The target is an HTH arsR-type domain-containing protein from Nitrososphaerota, and the binder is a 71-residue minibinder. All structures and binding effects here are computed, not measured.

Target sequence: MEYQGQSKLRADSRTKSVADKTKRKLLKRITNSPGIRYRELLRATGFSNGVMAYHLKKLENSKRIKVSRSHRRSTRFYPLSIAARELRVIEFIRRRTARQIVRFLLQDDSRTFKDIVQFTKKVRSTVSWHLSRLREGGIISVGVGRNQTYRLKNRDLVIKVMKKINS

Starting design: MEIEELRRARDASREERREIFRMAKKYLKKFLKQHGITLSPEEFERLLRRAYLELLDDYPDDGDGDDDDYR

Computed backbone of the complex, before any changes:
């Protein structure tokens, strides 16, 4: 079996090159879409379930990505640049409309539902849904009184996150 | 850039589009009920289509898919 050495070395080199490309593609997608879920990543990359799970586990174990596991069914992937406190903010502002609303509240903590609808130009039910999610996630709160206004709970944290995801 | 939003909408899978449509319908109905609003069938369909397109253009975030394939 002396002859097979060169063929084996080339096959090993090609296999390492494919694995490196797979890890790079995963890292790129996670960096470009912090908080991406496992099935989103499958759809985005086209990898088989087994191949993707293997390489994600390698990246996680080597601490090249952060993985957030919720109690229920939500496993999300983040680049190392995202701090632990920032993961939850990203989870809730991944949707573009939610992000628009948060940017609008960064300008002024006294925006009403009507103001937000007018700014986003979205259907009222869509805005209501996003506000409900942001409130449940602890990202915003609602002022007391008849003329409800919306505000960010942690303005400084949101600013830090926005700087990271807009670069 | 509206062009990038349209590209993301076209890239969504058929399954994802159906789920987003069900979600848009569910939350539109919930909103109308909560506010006591009654719409004609034509008005409802117009708003549903718009709500659907708005949600389709966002990142997918609340797919209730099971992530058990990754432990």
């Amino acid at each position: 079996m002396e002859y097979q050495g060169q063929s084996k070395l080339r096959a090993d080199s090609r296999t390492k090159s494919v694995a490196d490309k797979t890890k790079r593609k995963l890292l790129k997608r996670i960096t470009n879409s912090p908080g991406i879920r496992y099935r989103e990543l499958l759809r985005a990359t086209g990898f088989s379930n087994g191949v993707m799970a293997y390489h994600l586990k390698k990246l996680e174990n080597s601490k090249r990505i952060k993985v957030s596991r919720s109690h229920r069914r939500s496993t999300r992937f983040y680049p190392l640049s995202i701090a632990a406190r920032e993961l939850r903010v990203i989870e809730f502002i991944r949707r573009r409309t939610a992000r628009q609303i948060v940017r609008f509240l960064l300008q002024d903590d006294s925006r009403t539902f009507k103001d937000i609808v007018q700014f986003t130009k979205k259907v009222r039910s869509t805005v209501s849904w996003h506000l409900s999610r942001l409130r449940e996630g602890g990202i915003i709160s609602v002022g007391v009184g008849r003329n409800q206004t919306y505000r960010l709970k942690n303005r400084d944290l949101v600013i830090k996150v926005m700087k990271k995801i807009n670069s | 850039m509206e062009i990038e939003e349209l590209r993301r909408a076209r890239d969504a899978s058929r399954e994802e589009r159906r789920e987003i449509f069900r979600m848009a319908k569910k939350y539109l109905k919930k909103f109308l009920k909560q506010h006591g609003i009654t719409l004609s069938p034509e008005e409802f369909e117009r708003l549903l289509r718009r709500a659907y397109l708005e949600l389709l253009d966002d990142y997918p975030d609340d797919g209730d898919g099971d992530d058990d394939d990754y432990r």

The binder's second helix lays Y27 against target W129, and F31 against target F113, R124, S125 and S128. Its third helix brings E54 to target K122, V123 and T126, and D58 to target R95, R96, T97 and H130. An acidic tail runs past several target arginines, and binder Y70 settles among target Y38, A53, L56, K57 and F77. The starting design is the current lead until a mutant outranks it.

Problem. Is the D61E mutant predicted to bind more tightly than the current lead?

Solution. No, predicted binding is essentially unchanged. The longer acid keeps this tail position's salt bridge with target R76. It trades packing on target R95 for R37 and nears the like-charged target E40, with no apparent net benefit.

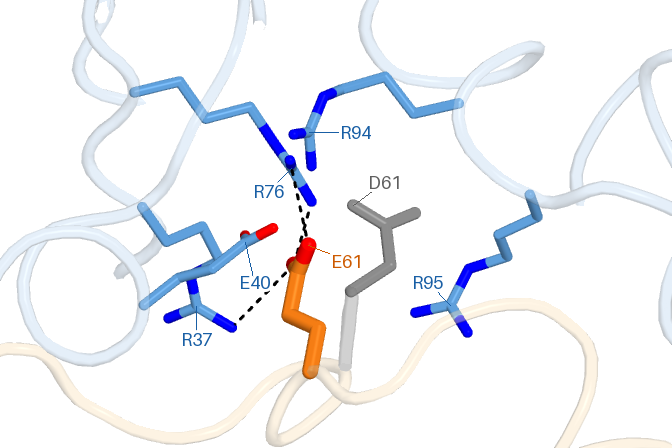
D61E near target R37, E40, R76 and R95, with the old binder overlaid on the new pose, the old side chain gray, the new one orange and target residues blue. Dashes in these pictures mark polar contacts in a single prediction; the discussion ignores those that don't recur across predictions.

Problem. Evaluate E5Q: better binder, worse binder, or equivalent?

Solution. Equivalent, by prediction. Neither the acid nor the amide at this first-helix position makes a lasting contact with the target.

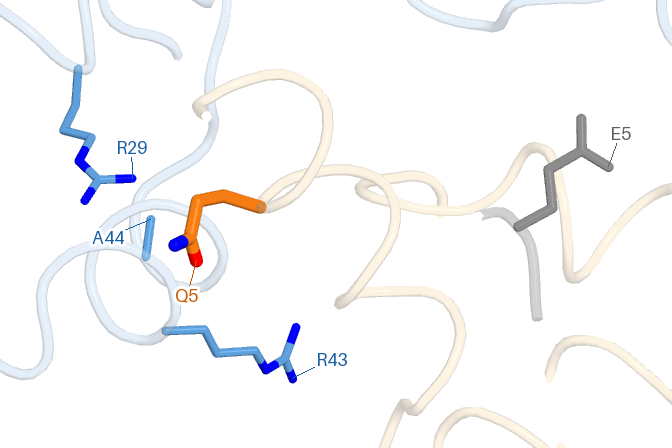
E5Q, with the old binder overlaid on the new pose, and target R29, R43 and A44.

Problem. Is Y27P something I'd regret ordering, binding-wise?

Solution. Probably; predicted binding gets worse. The tyrosine rests on target W129, whereas the mutant has no reliable placement. Proline likely both removes that packing and disturbs the second helix, since it cannot donate a backbone hydrogen bond.

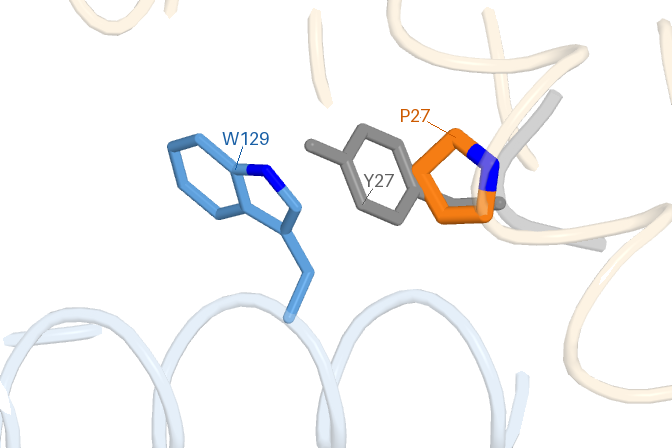
Y27P and target W129.

Problem. Does D61E+D64E improve predicted binding to the target?

Solution. No, it's roughly neutral. Binder E61 keeps the salt bridge with target R76, while position 64 loses its bridge to target R73. Binder D58 gains packing on target H130, and binder D67 loses it on target Y38. The shifts appear to balance.

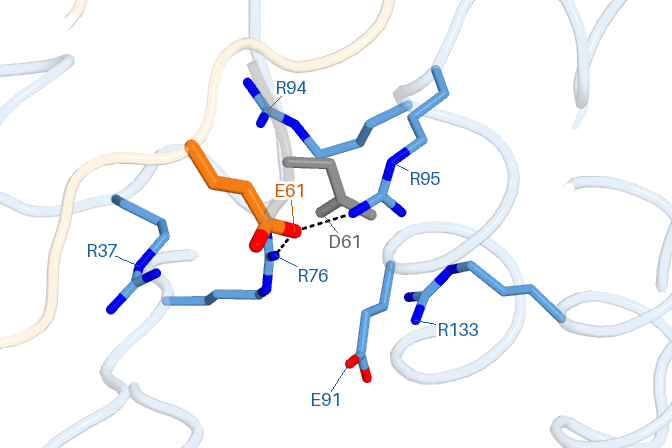
D61E amid target R37, R76, R94 and R95.

Problem. Is the E54I mutant expected to bind more tightly than the current lead?

Solution. No; predicted binding is far weaker, and its pose is uncertain. Binder E54, in the third helix, hydrogen-bonds to target T126 and the backbone of V123. Isoleucine can do neither, which probably leaves those polar groups without a partner.

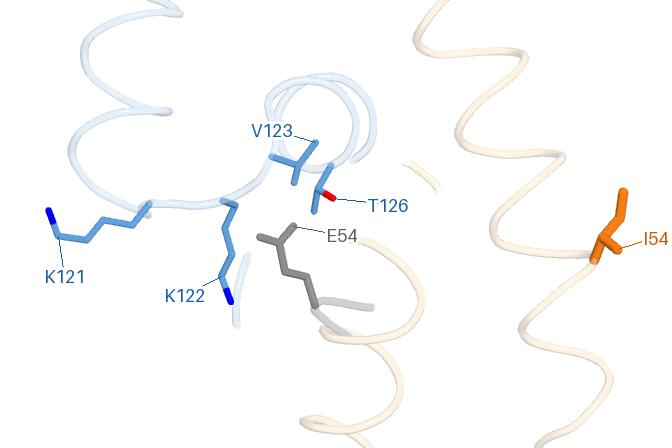
E54I overlaid on the earlier pose, beside target K122, V123 and T126.

Problem. Evaluate E54Q+D67S: better, worse, or equivalent?

Solution. A worse binder in the model, with no dependable pose. Glutamine can still hydrogen-bond, but lacks the charge of binder E54. Serine removes the tail acid that paired with target R37. Either loss could be responsible.

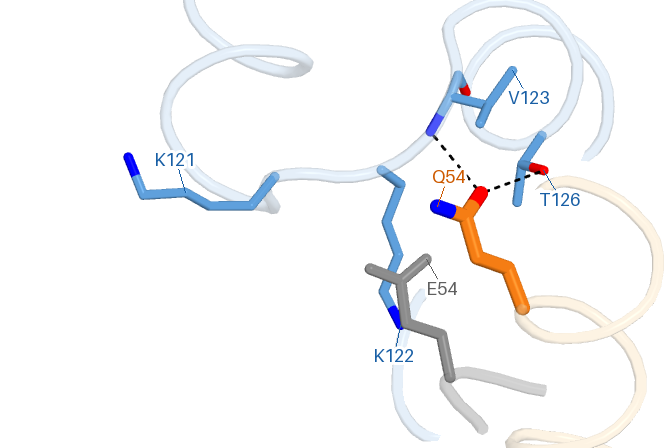
E54Q beside target K122, V123 and T126.

Problem. Would I regret ordering L28Q+E54V?

Solution. Probably; predicted binding gets far worse, and the mutant cannot be placed with confidence. Binder L28, in the second helix, only grazes target S125. Valine, like isoleucine, cannot make the hydrogen bonds of binder E54, so it is the likelier cause, though L28Q may contribute.

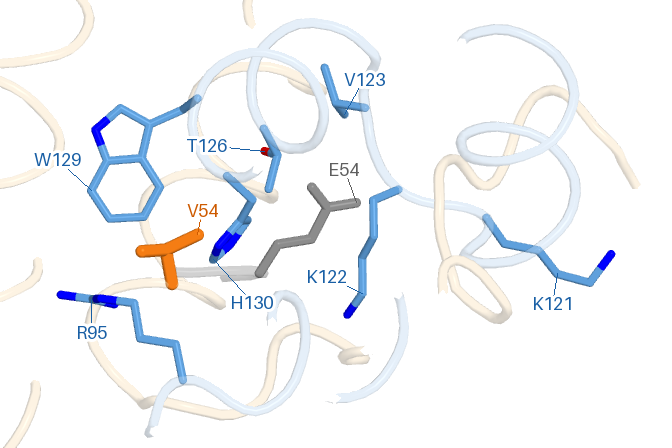
E54V overlaid on the earlier pose, among target K122, V123, T126 and H130.

Problem. Does S13T+D58N+Y59N+D62Y improve predicted binding?

Solution. No, it makes it worse, and the pose is unresolved. Binder S13 has no stable target contact, and binder D62 just brushes target R37 and R95. More is at stake at binder Y59, which packs on target R95, and binder D58, which hydrogen-bonds to target R96, T97 and H130. Losing acids beside this basic patch plausibly hurts, but the replacements cannot be separated.

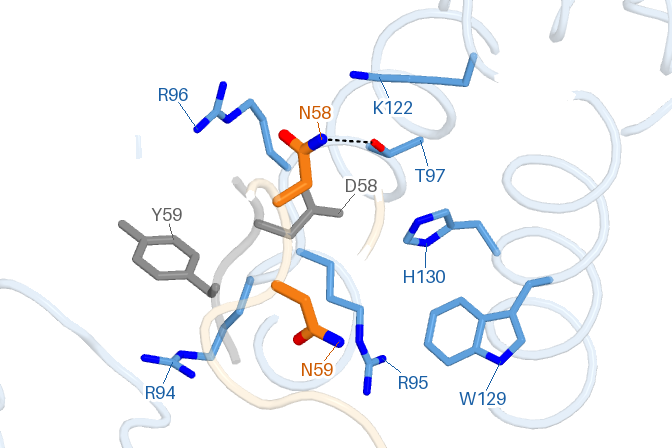
D58N and Y59N near target R95, R96, T97 and H130.

Problem. Is the E5Q+E54F mutant predicted to bind more tightly than the current lead?

Solution. No; it is predicted to bind far more weakly, with no trustworthy pose. E5Q alone was neutral, which points to E54F. A bulky ring presumably cannot stand in for hydrogen bonds to target V123 and T126.

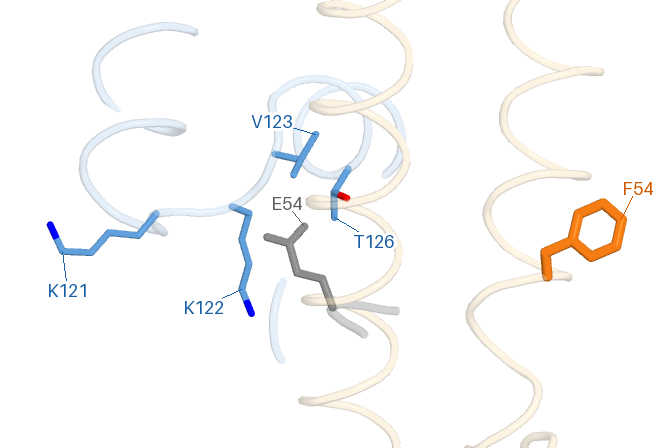
E54F overlaid on the earlier pose, beside target K122, V123 and T126.

Problem. Evaluate R50K+D57E+D61E+D64E: better, worse, or equivalent?

Solution. A better binder by prediction, and it becomes the current lead. In the third helix, binder D57 only skimmed target R96, but the longer E57 forms a salt bridge with target K122. Binder K50 still packs on target V123, though without arginine's hydrogen bond to the target K121 backbone. Binder E61 packs on target R94 and R95, and the tail's bridges to target R76 and R73 are gone. Since D61E+D64E was neutral, the new salt bridge is an attractive explanation, but no mutant isolates it.

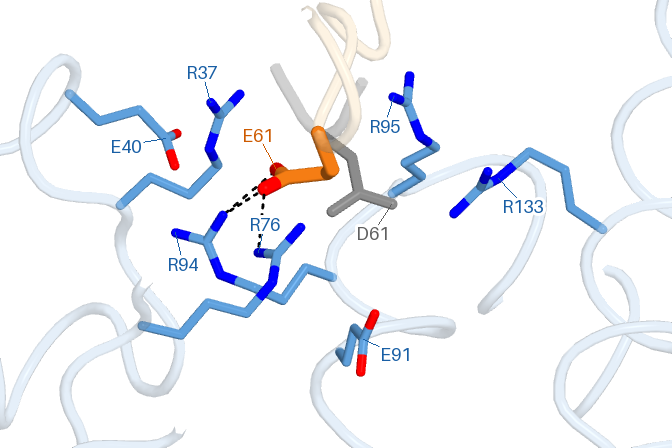
D61E amid target R37, R76, R94 and R95.

Problem. Is F31Y an order I'd regret?

Solution. Probably; predicted binding gets worse. The second-helix ring still lies on target R124, S125 and S128 but loses target F113. The added hydroxyl may fit poorly against that nonpolar neighbor.

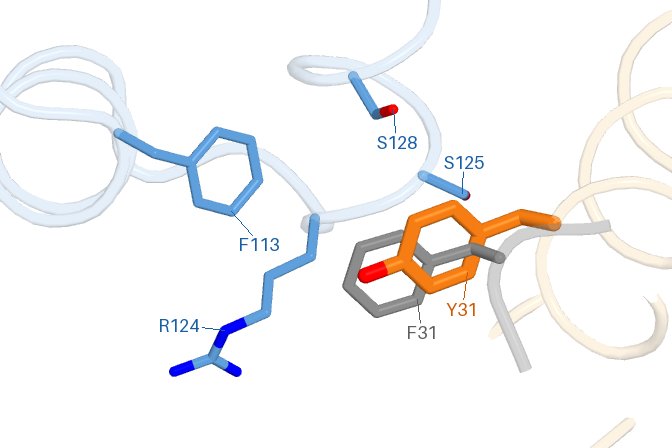
F31Y with target F113, R124, S125 and S128.

Problem. Does E54D+G63L improve predicted binding?

Solution. Yes, and both replacements enter the current lead. Aspartate gives up packing on target V123 but keeps the charge and the hydrogen bonds to target T126 and the V123 backbone. Binder L63 retains glycine's backbone hydrogen bond to target R37, and binder D62 gains a salt bridge with target R94, although it also nears target E40. Leucine may restrain the tail, or the shorter acid may fit better; the credit cannot be assigned.

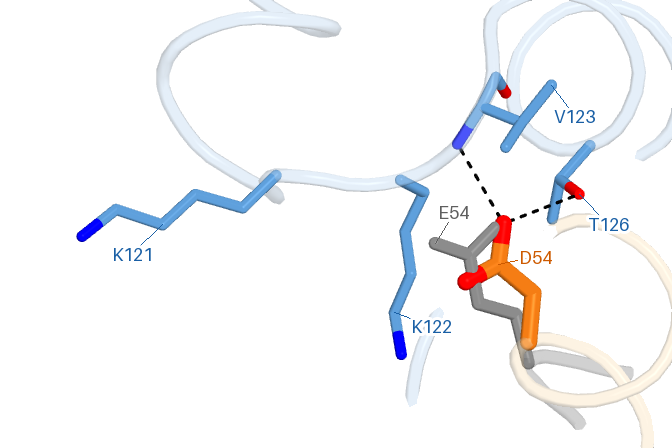
E54D beside target K122, V123 and T126.

Problem. Is the E5N+L63F mutant expected to bind more tightly than the current lead?

Solution. No, predicted binding is essentially unchanged. Binder E5 now forms a salt bridge with target R96, which asparagine loses. Phenylalanine drops the backbone hydrogen bond to target R37 and makes only glancing contact. Binder D58 regains a hydrogen bond to target H130, and binder E61 takes over from D62 in pairing with target R94, perhaps compensating.

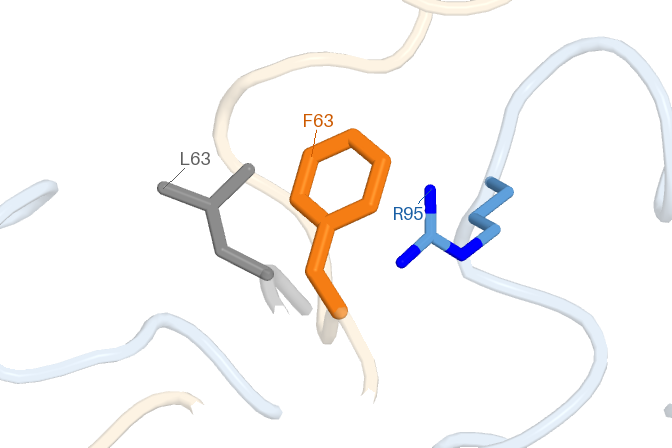
L63F, with the old binder overlaid on the new pose, and target R95.

Problem. Evaluate Y27R: better, worse, or equivalent?

Solution. A better binder in the model, and it takes over as the current lead. Arginine loses the hydrogen bond that tyrosine makes to target W129 in the previous lead, but still packs there, possibly through a cation–π interaction. Unlike proline, it also suits a helix. The first helix gains salt bridges, from binder E5 to target R99 and binder R8 to target E40, so the benefit may be partly indirect.

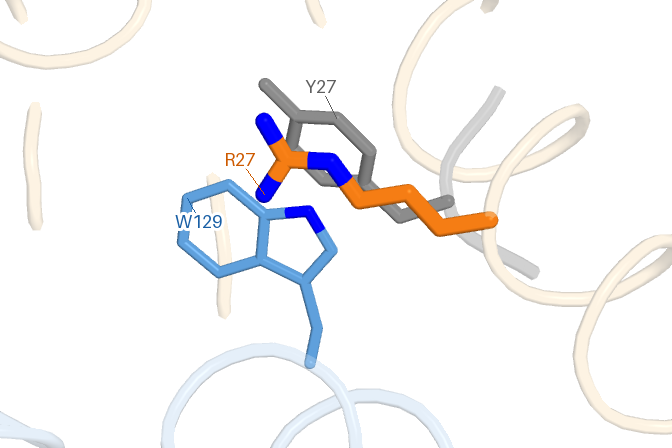
Y27R and target W129.

Problem. Would I regret ordering D58K?

Solution. Probably; predicted binding gets far worse, with no convincing pose. Binder D58 packs on target R95 and hydrogen-bonds to the target R96 backbone. Lysine likely forfeits that bond and brings a positive charge against the arginines.

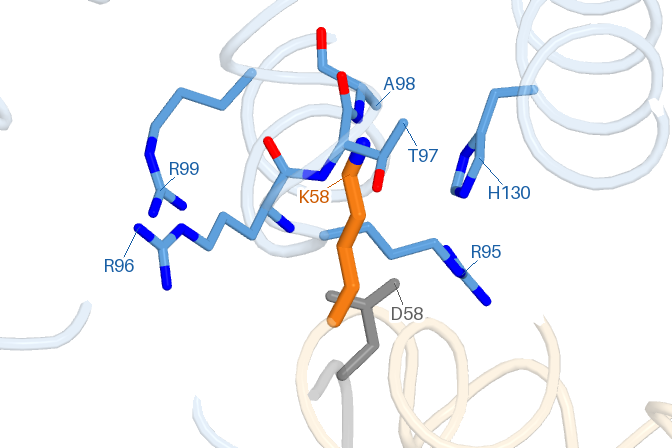
D58K overlaid on the earlier pose, near target R95, R96, T97 and R99.

Problem. Does D62Q+L63Y improve predicted binding?

Solution. No, it makes it worse. The salt bridge from binder D62 to target R95 becomes a hydrogen bond, while binder Y63 keeps the backbone bond to target R37. Binder R8 also loses its bridge to target E40. The lost charge pairs may explain the decline, but neither replacement is tested alone.

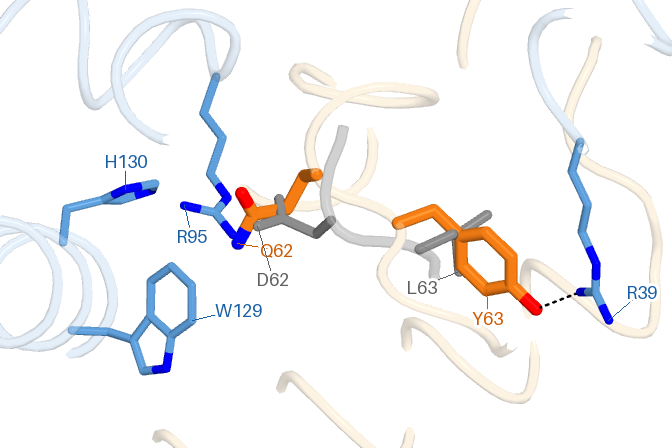
D62Q and L63Y, with the old binder overlaid on the new pose, near target R39, R95, W129 and H130.

The best design overall is the Y27R mutant, which carries Y27R+R50K+E54D+D57E+D61E+G63L+D64E relative to the start. It is predicted to bind far better than the starting design, with a confidently modelled interface.

Final design: MEIEELRRARDASREERREIFRMAKKRLKKFLKQHGITLSPEEFERLLRKAYLDLLEDYPEDLEGDDDDYR

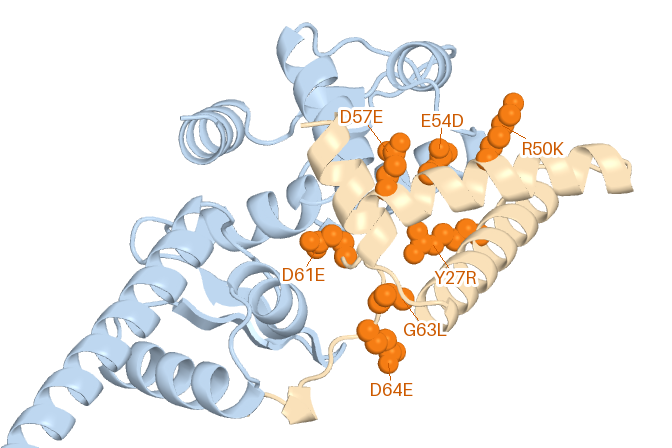
The final complex, with the target pale blue, the binder pale orange and side chains that differ from the start as orange spheres.

Against this largely basic surface, the predictions favor well-placed acids. Binder position 54 wants a carboxylate that can hydrogen-bond to target T126 and the V123 backbone, and position 58 an acid beside target R95 and R96. Binder E57 and D62 pair with target K122 and R95, though their individual worth is less certain. The predictions also favor phenylalanine over tyrosine at binder position 31, and arginine at 27 against target W129. Binder Y70 stays anchored among target Y38, L56 and F77, but no mutant tests it. Positions 5, 61 and 64 appear tolerant of conservative replacements. The choices to avoid, by prediction, are nonpolar side chains at 54, a positive charge at 58 and proline at 27.